Q: How does a binder grip a surface made largely of methionines, glycines and exposed backbone? The side chains are greasy and flexible, while the backbone needs precisely placed hydrogen-bond partners. The target is a 2Fe-2S Rieske-type ferredoxin from Methanocella, and the binder is a nanobody, numbered sequentially along its chain.

Target: MVYTKVAKTADIQPGTIKGFVIDGKKIAVANVDGQFFSIEDSCPHQKQPLSQGMMMGNVVMCLYHGYRVDLTTGESLNTANERVKTYPAKVEGDDILIDV

Starting binder: QVQLQESGGGLVQPGGSLRLSCAASGLTISSYVMGWFRQAPGKEREFVAMIIILFDVTDYADSVKGRFTISRDNGKNTVYLQMDSLKPEDTAVYYCAAVRFTRGNLYYPSTYDSWGQGTQVTVSS

Predicted structure:
């Protein structure tokens, strides 16, 4: 496993989500009540960036058709047994690190 | 000029029901996220329910799931909160809130940019 610094904690305020490209992968990083979660930044429905969506607690909703993903698990709320890839995230000091 | 006006609050016994209304003017609710928040004495304003009207998506705080129902009437430009099986801990001022597009979390009061004046709900024997 290799952790890559993607941002400072201050760059992603609580209740917000931001998109990054790391090693050619599109990754969304969300701050949920002070905890950081990272998922693939692509809505399975039409590949729209989840980082442009609206958050509802632990959930992000894609703006195109309202597709919803649990940020903590990557699970779809719309389609049973469908999942968006998640990446381990941790904080060291004020750095957000993602294991891609 | 956006205005949100809540009504329907009052005093009710535990186990009772109330229906709150939020009539909007200066905006058309069909293109908005509409939310209900509440604030008990000495506490911070907390999320109760919301509806993303364009997608007909609703969500609720865990403490009210199964007891409260958010709904809308686009023709009357009004959202409602049906509150059943009321408990003393539901006592609070209830606020209607609105926001059009946001990258913020819809559970957070700071995400909403339009607010009503609030209506008091008191659940007491």
């Amino acid at each position: 496993m290799v952790y890559t610094k993607v941002a400072k904690t201050a760059d992603i305020q609580p209740g917000t989500i931001k998109g990054f490209v790391i090693d050619g992968k599109k990754i969304a990083v969300a701050n949920v009540d002070g905890q950081f979660f990272s998922i693939e930044d692509s809505c399975p429905h039409q590949k729209q960036p989840l980082s442009q969506g609206m958050m509802m607690g632990n959930v992000v909703m894609c703006l195109y058709h309202g597709y919803r993903v649990d940020l903590t698990t990557g699970e779809s709320l719309n389609t049973a047994n469908e999942r968006v890839k998640t990446y381990p995230a941790k904080v060291e000091g004020d750095d957000i690190l993602i294991d891609v | 000029q956006v205005q949100l006006q809540e009504s329907g609050g009052g005093l009710v016994q535990p186990g009772g029901s109330l229906r709150l209304s939020c009539a909007a003017s200066g905006l058309t609710i069909s293109s908005y996220v509409m939310g209900w928040f509440r604030q008990a004495p000495g506490k911070e304003r907390e999320f109760v329910a919301m509806i993303i009207i364009l997608f007909d998506v609703t969500d609720y705080a865990d403490s009210v799931k199964g007891r409260f129902t958010i709904s809308r009437d686009n023709g009357k430009n009004t959202v409602y909160l049906q509150m059943d099986s009321l408990k003393p801990e539901d006592t609070a001022v209830y606020y209607c809130a609105a926001v059009r597009f946001t990258r913020g979390n819809l559970y957070y009061p700071s995400t909403y940019d339009s607010w009503g004046q609030g209506t008091q709900v008191t659940v007491s024997s």

A: The starting design approaches with two loops. CDR2 lies against the target's M54, M56, M61 and their neighbours, while CDR3 follows the stretch from target S51 to G57 and reaches target G15. Every structure and outcome here is a computed prediction, and no binding has been measured.

Q: True or false: the swap F101M is predicted to cost the binder some of its binding.

A: False; it gains predicted binding, and this variant becomes the current lead. In CDR3, F101 rests on target L63, whereas M101 rests on target M54, which binder I52 and T102 stop touching. Binder G104 also gains a backbone hydrogen bond with target M55. A flexible methionine may let the loop settle better along that strand.

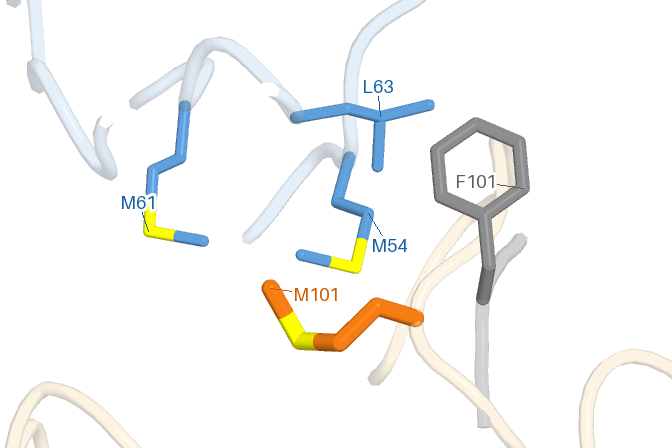
F101M near target M54, M61 and L63, with the old binder laid onto the new pose, the old side chain gray, the new one orange and target residues blue. The close-ups each come from a single predicted structure, whose polar contacts are dashed; the text goes by what most predictions agree on, which may be fewer bonds.

Q: So if I introduce L106F and Y107Q, does predicted binding go down?

A: Yes, it drops sharply. In CDR3, L106 touches target M54 and M56; phenylalanine keeps M54 and the backbone bond to target M55 but loses M56. Y107 lies against target M56 and G57, which glutamine only grazes. Uncovering the greasy M56 is a plausible cost, and either swap could contribute.

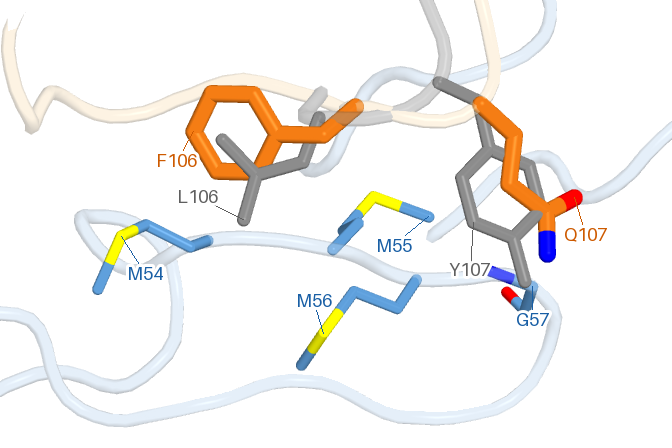
L106F and Y107Q beside target M54, M55, M56 and G57.

Q: Is the variant with F55Y and Y108E expected to bind more tightly than the current lead?

A: No, about as tightly, so the lead stays. In CDR2, Y55 keeps the phenylalanine's contacts with target M61, H65 and G66 and adds a hydrogen bond to the G66 backbone. In CDR3, glutamate gives up Y108's bonds to the backbone of target P14 and G15. The changes may offset each other, or both may matter little.

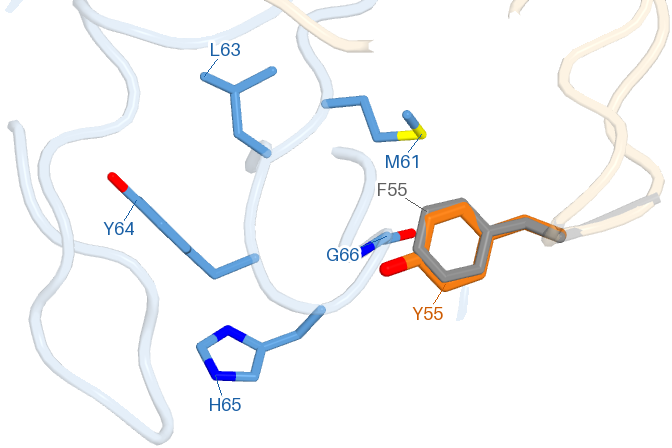
F55Y beside target M61, L63, Y64, H65 and G66.

Q: What happens to predicted affinity with T102I and R103S?

A: It falls steeply. Binder position 102 only brushes the target as either residue. R103 lies along target Q52 and hydrogen-bonds to it, while the short serine bonds to the backbone of target G53 instead. Binder N105 and Y108 also lose bonds around target G15. Losing arginine's reach and charge may be the problem, though the pairing leaves that open.

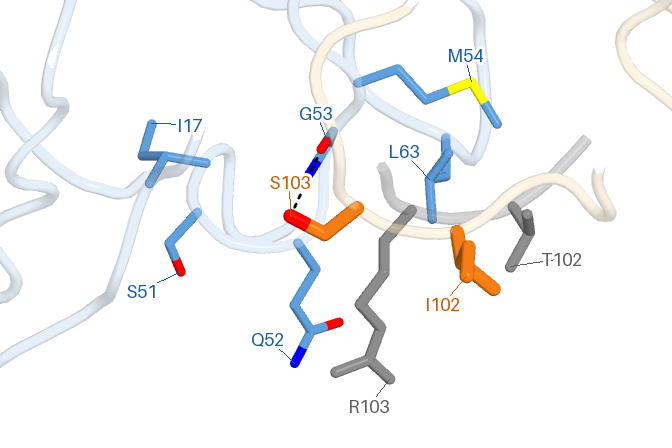
T102I and R103S near target Q52, G53, M54 and L63.

Q: True or false: V57Q with G104Y would weaken modelled binding.

A: True, and by a lot. In CDR2, Q57 keeps valine's contact with target R68 and adds target M61. Y104 touches target T16 but loses the backbone bond that glycine makes with target M55. Glycine allows backbone shapes that other residues resist, which could matter here, although this variant does not separate the swaps.

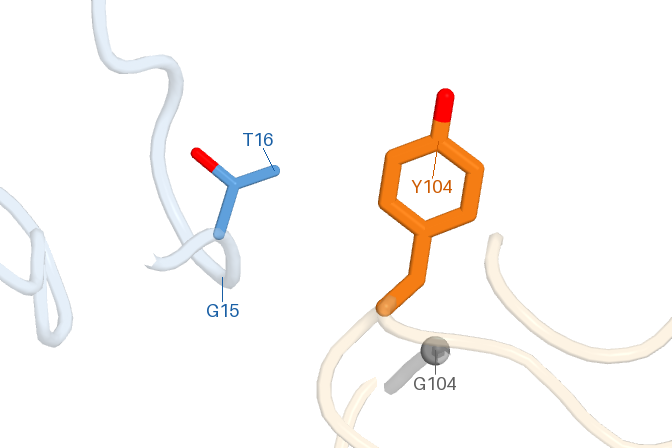
G104Y beside target G15 and T16.

Q: If I introduce M101P and Y107L, does predicted binding go down?

A: Yes, it drops. P101 still touches target M54, but L107 keeps only target M56 and loses the tyrosine's contact with target G57. Binder N105 also loses its bond to target G15. A flat ring may cover a glycine better than leucine can, or proline may constrain the loop.

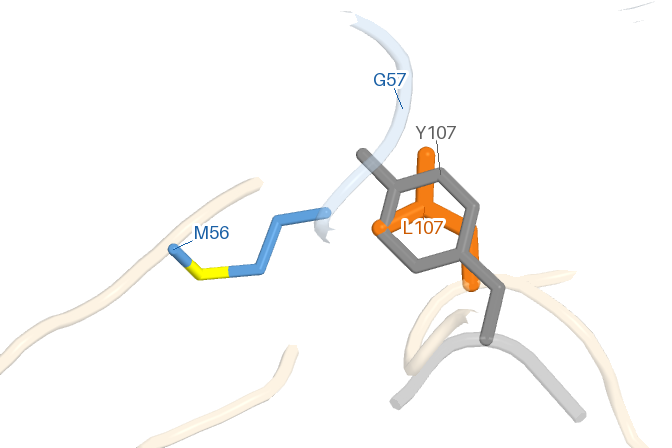
Y107L beside target M56 and G57.

Q: Is the R103Y variant predicted to bind more tightly than the current lead?

A: No, far less tightly. Arginine's hydrogen bond and close fit with target Q52 disappear, and tyrosine merely skims target Q52, G53 and M54. This lone swap suggests that size is not enough, and that this polar edge suits a flexible chain with a hydrogen-bonding tip.

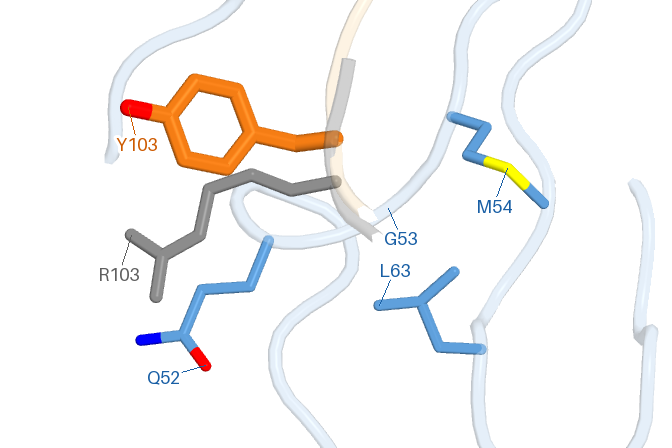
R103Y near target Q52, G53, M54 and L63.

Q: What does L106V do to computed affinity?

A: Affinity falls. Valine retains leucine's contacts with target M54 and M56 and the backbone bond with target M55. However, binder M50 loses target M56, and binder M101 loses target M54. The shorter side chain probably leaves the surrounding hydrophobic cluster more loosely packed.

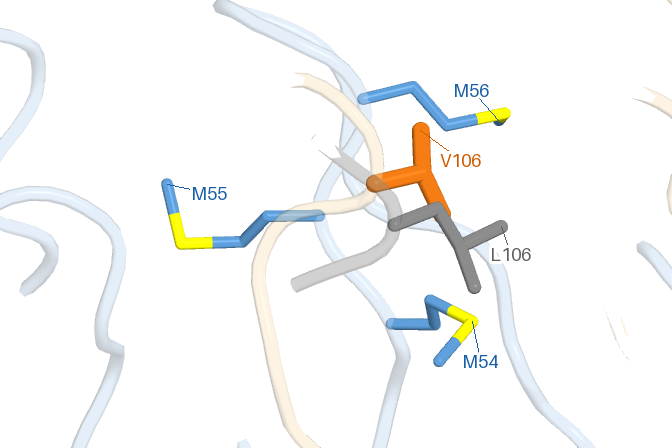
L106V beside target M54, M55 and M56.

Q: True or false: F55Y with Y108T would cost some predicted binding.

A: False; it is roughly retained, and the lead is unchanged. Y55 touches target M61, H65 and G66 as phenylalanine does, this time without an added hydrogen bond. T108 has no lasting target contact, so Y108's bonds to target P14 and G15 look dispensable.

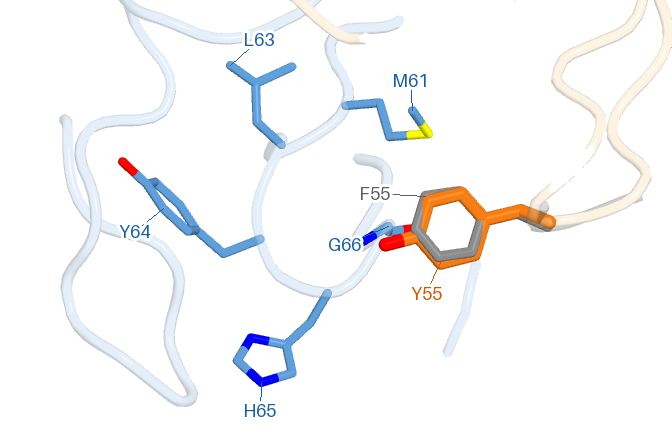
F55Y near target M61, L63, Y64, H65 and G66.

Q: So if I introduce F55Y and L106E, does modelled binding go down?

A: Yes, drastically, and the variant has no reliable pose from which to read new contacts. F55Y is tolerated in other pairings, so suspicion falls on L106E. It would put a negative charge where leucine sits against target M54 and M56, neither of which can compensate for it.

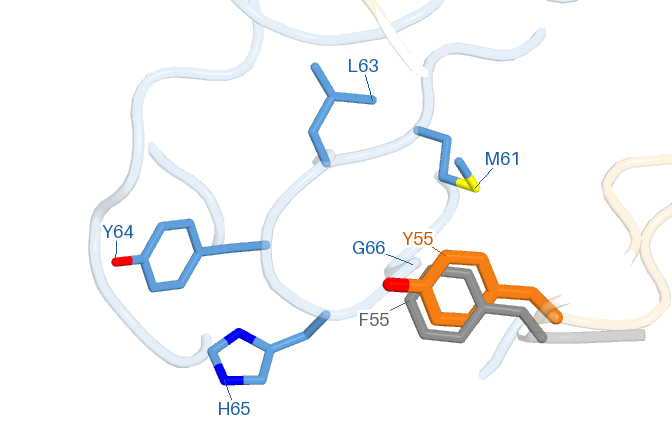
F55Y with target M61, L63, Y64, H65 and G66.

Q: Is the variant with V99G and Y108S expected to bind more tightly than the current lead?

A: Yes, more tightly, and it takes over as the lead. Binder position 99, in CDR3, has no stable target contact before or after, and serine gives up Y108's bonds to target P14 and G15. Elsewhere, binder F55 gains target L63 and Y64, and binder I52 regains target M54, while binder N105 loses some contacts. The loops may be settling differently, but the contacts do not show which swap helps.

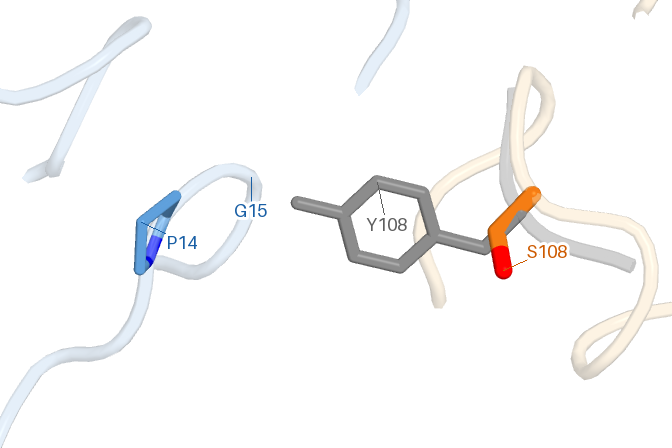
Y108S near target P14 and G15.

Q: What happens to predicted affinity when G104P and Y107G are introduced?

A: It falls sharply, and the binder's placement becomes uncertain. In the lead, G104 bonds to the backbone of target M55, and Y107 covers target M56 and G57. Proline restricts the backbone and has no amide hydrogen to donate, while glycine removes the ring entirely. Either could be damaging.

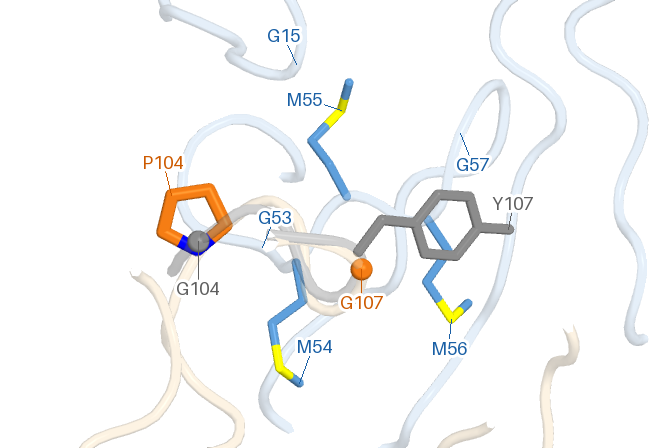
G104P and Y107G near target M54, M55, M56 and G57, with the variant laid onto the earlier design's pose.

Q: True or false: R103K with D113S is predicted to cost some binding.

A: False; predicted binding improves, making this the current lead. In the preceding lead, R103 lies along target Q52 and bonds to the backbone of target I17. Lysine keeps both and adds a bond to the backbone of target S51, so its compact charged tip may fit better between those carbonyls. D113S removes a negative charge from CDR3, with no settled target contact either way, and may share the credit.

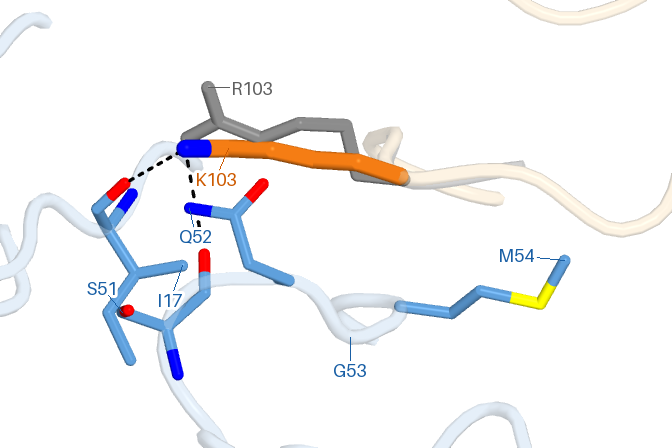
R103K beside target I17, S51 and Q52.

Q: If I introduce G104D, does predicted binding go down?

A: Yes, it drops a long way. Aspartate loses glycine's backbone bond with target M55 and finds no lasting replacement. Binder L106 also loses its bond to M55 and its contact with target M56, and binder N105 leaves target G15. One swap disturbs the whole segment, suggesting that the loop needs glycine to lie against this strand.

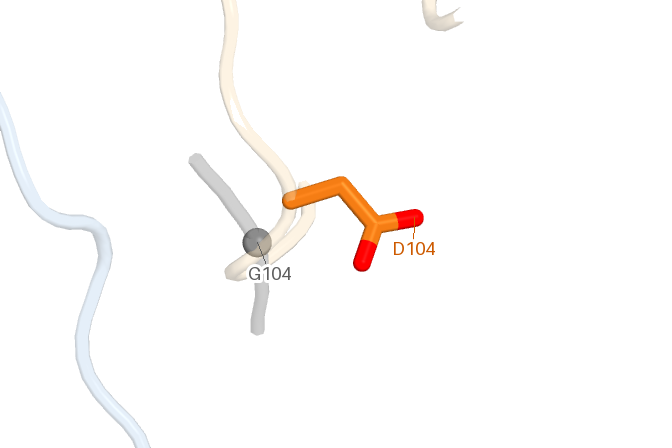
G104D, with no target residue close enough to be drawn.

Q: Is the variant with F55V and K103L modelled to bind more tightly than the current lead?

A: No, much less tightly, and no dependable pose emerges. F55 spans target M61 and L63 through G66, probably too broad an area for valine. Leucine's side chain cannot make K103's hydrogen bonds to target I17 and S51. With both loops changed, the loss cannot be assigned to one.

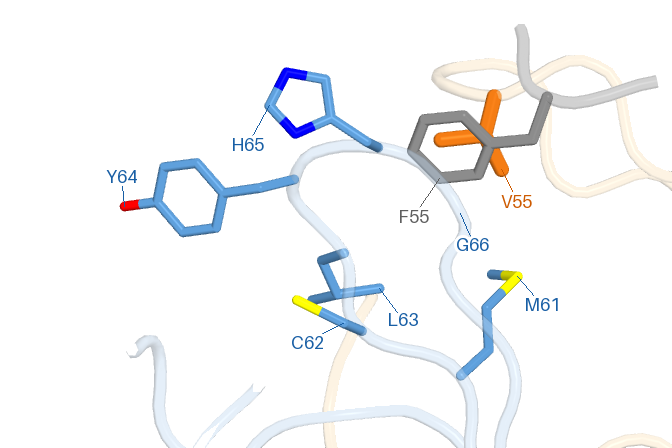
F55V near target M61, L63, Y64, H65 and G66.

Q: What happens to computed affinity with V57E and G104F?

A: It falls heavily, with no trustworthy pose. In the lead, V57 touches target M56, M61 and R68. Glutamate might pair with that arginine, but it would also bring charge against the methionines. G104F replaces the glycine bonded to target M55, which fits the other losses at that position, though V57E may contribute.

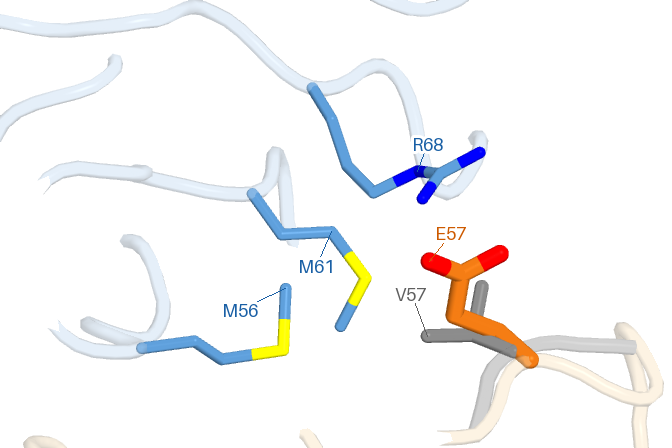
V57E near target M56, M61 and R68, with the variant laid onto the earlier design's pose.

Q: Which design comes out best overall?

A: The one carrying V99G, F101M, R103K, Y108S and D113S. It is predicted to bind far better than the starting design, with a confidently modelled interface.

Final binder: QVQLQESGGGLVQPGGSLRLSCAASGLTISSYVMGWFRQAPGKEREFVAMIIILFDVTDYADSVKGRFTISRDNGKNTVYLQMDSLKPEDTAVYYCAAGRMTKGNLYSPSTYSSWGQGTQVTVSS

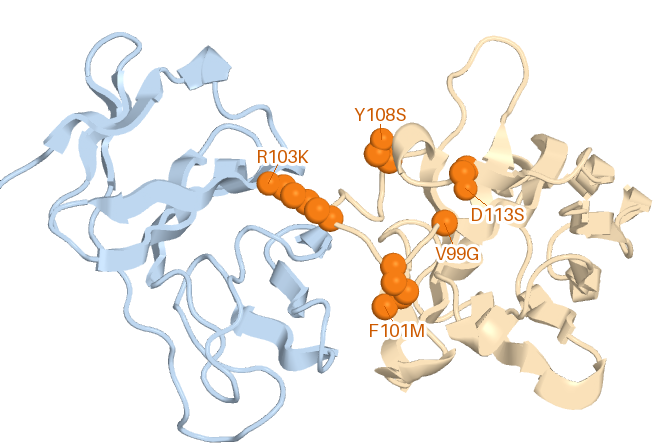
The whole final complex, with the target pale blue, the binder pale orange and side chains that differ from the start as orange spheres.

Q: What does this target want from a binder?

A: The predictions favor hydrophobic cover for the target's methionines, anchored by backbone hydrogen bonds. Binder G104 and L106 pair with the backbone of target M55, and L106 also sits against target M54 and M56. Around them, binder V33 and M101 meet target M54, binder M50 and Y107 meet target M56, and binder I52 and V57 meet target M61.

Binder position 55 appears to suit an aromatic ring, phenylalanine or tyrosine, across the target's M61 to G66 stretch. Position 103 favors a long, positively charged donor, with lysine in the best design reaching the backbone of target I17 and S51. Position 108 can do without its tyrosine.

The predictions argue most directly against replacing G104, shortening L106 or putting a ring at 103. Paired swaps also caution against a charge at 106, a short or greasy residue at 103, and removing the ring at 107.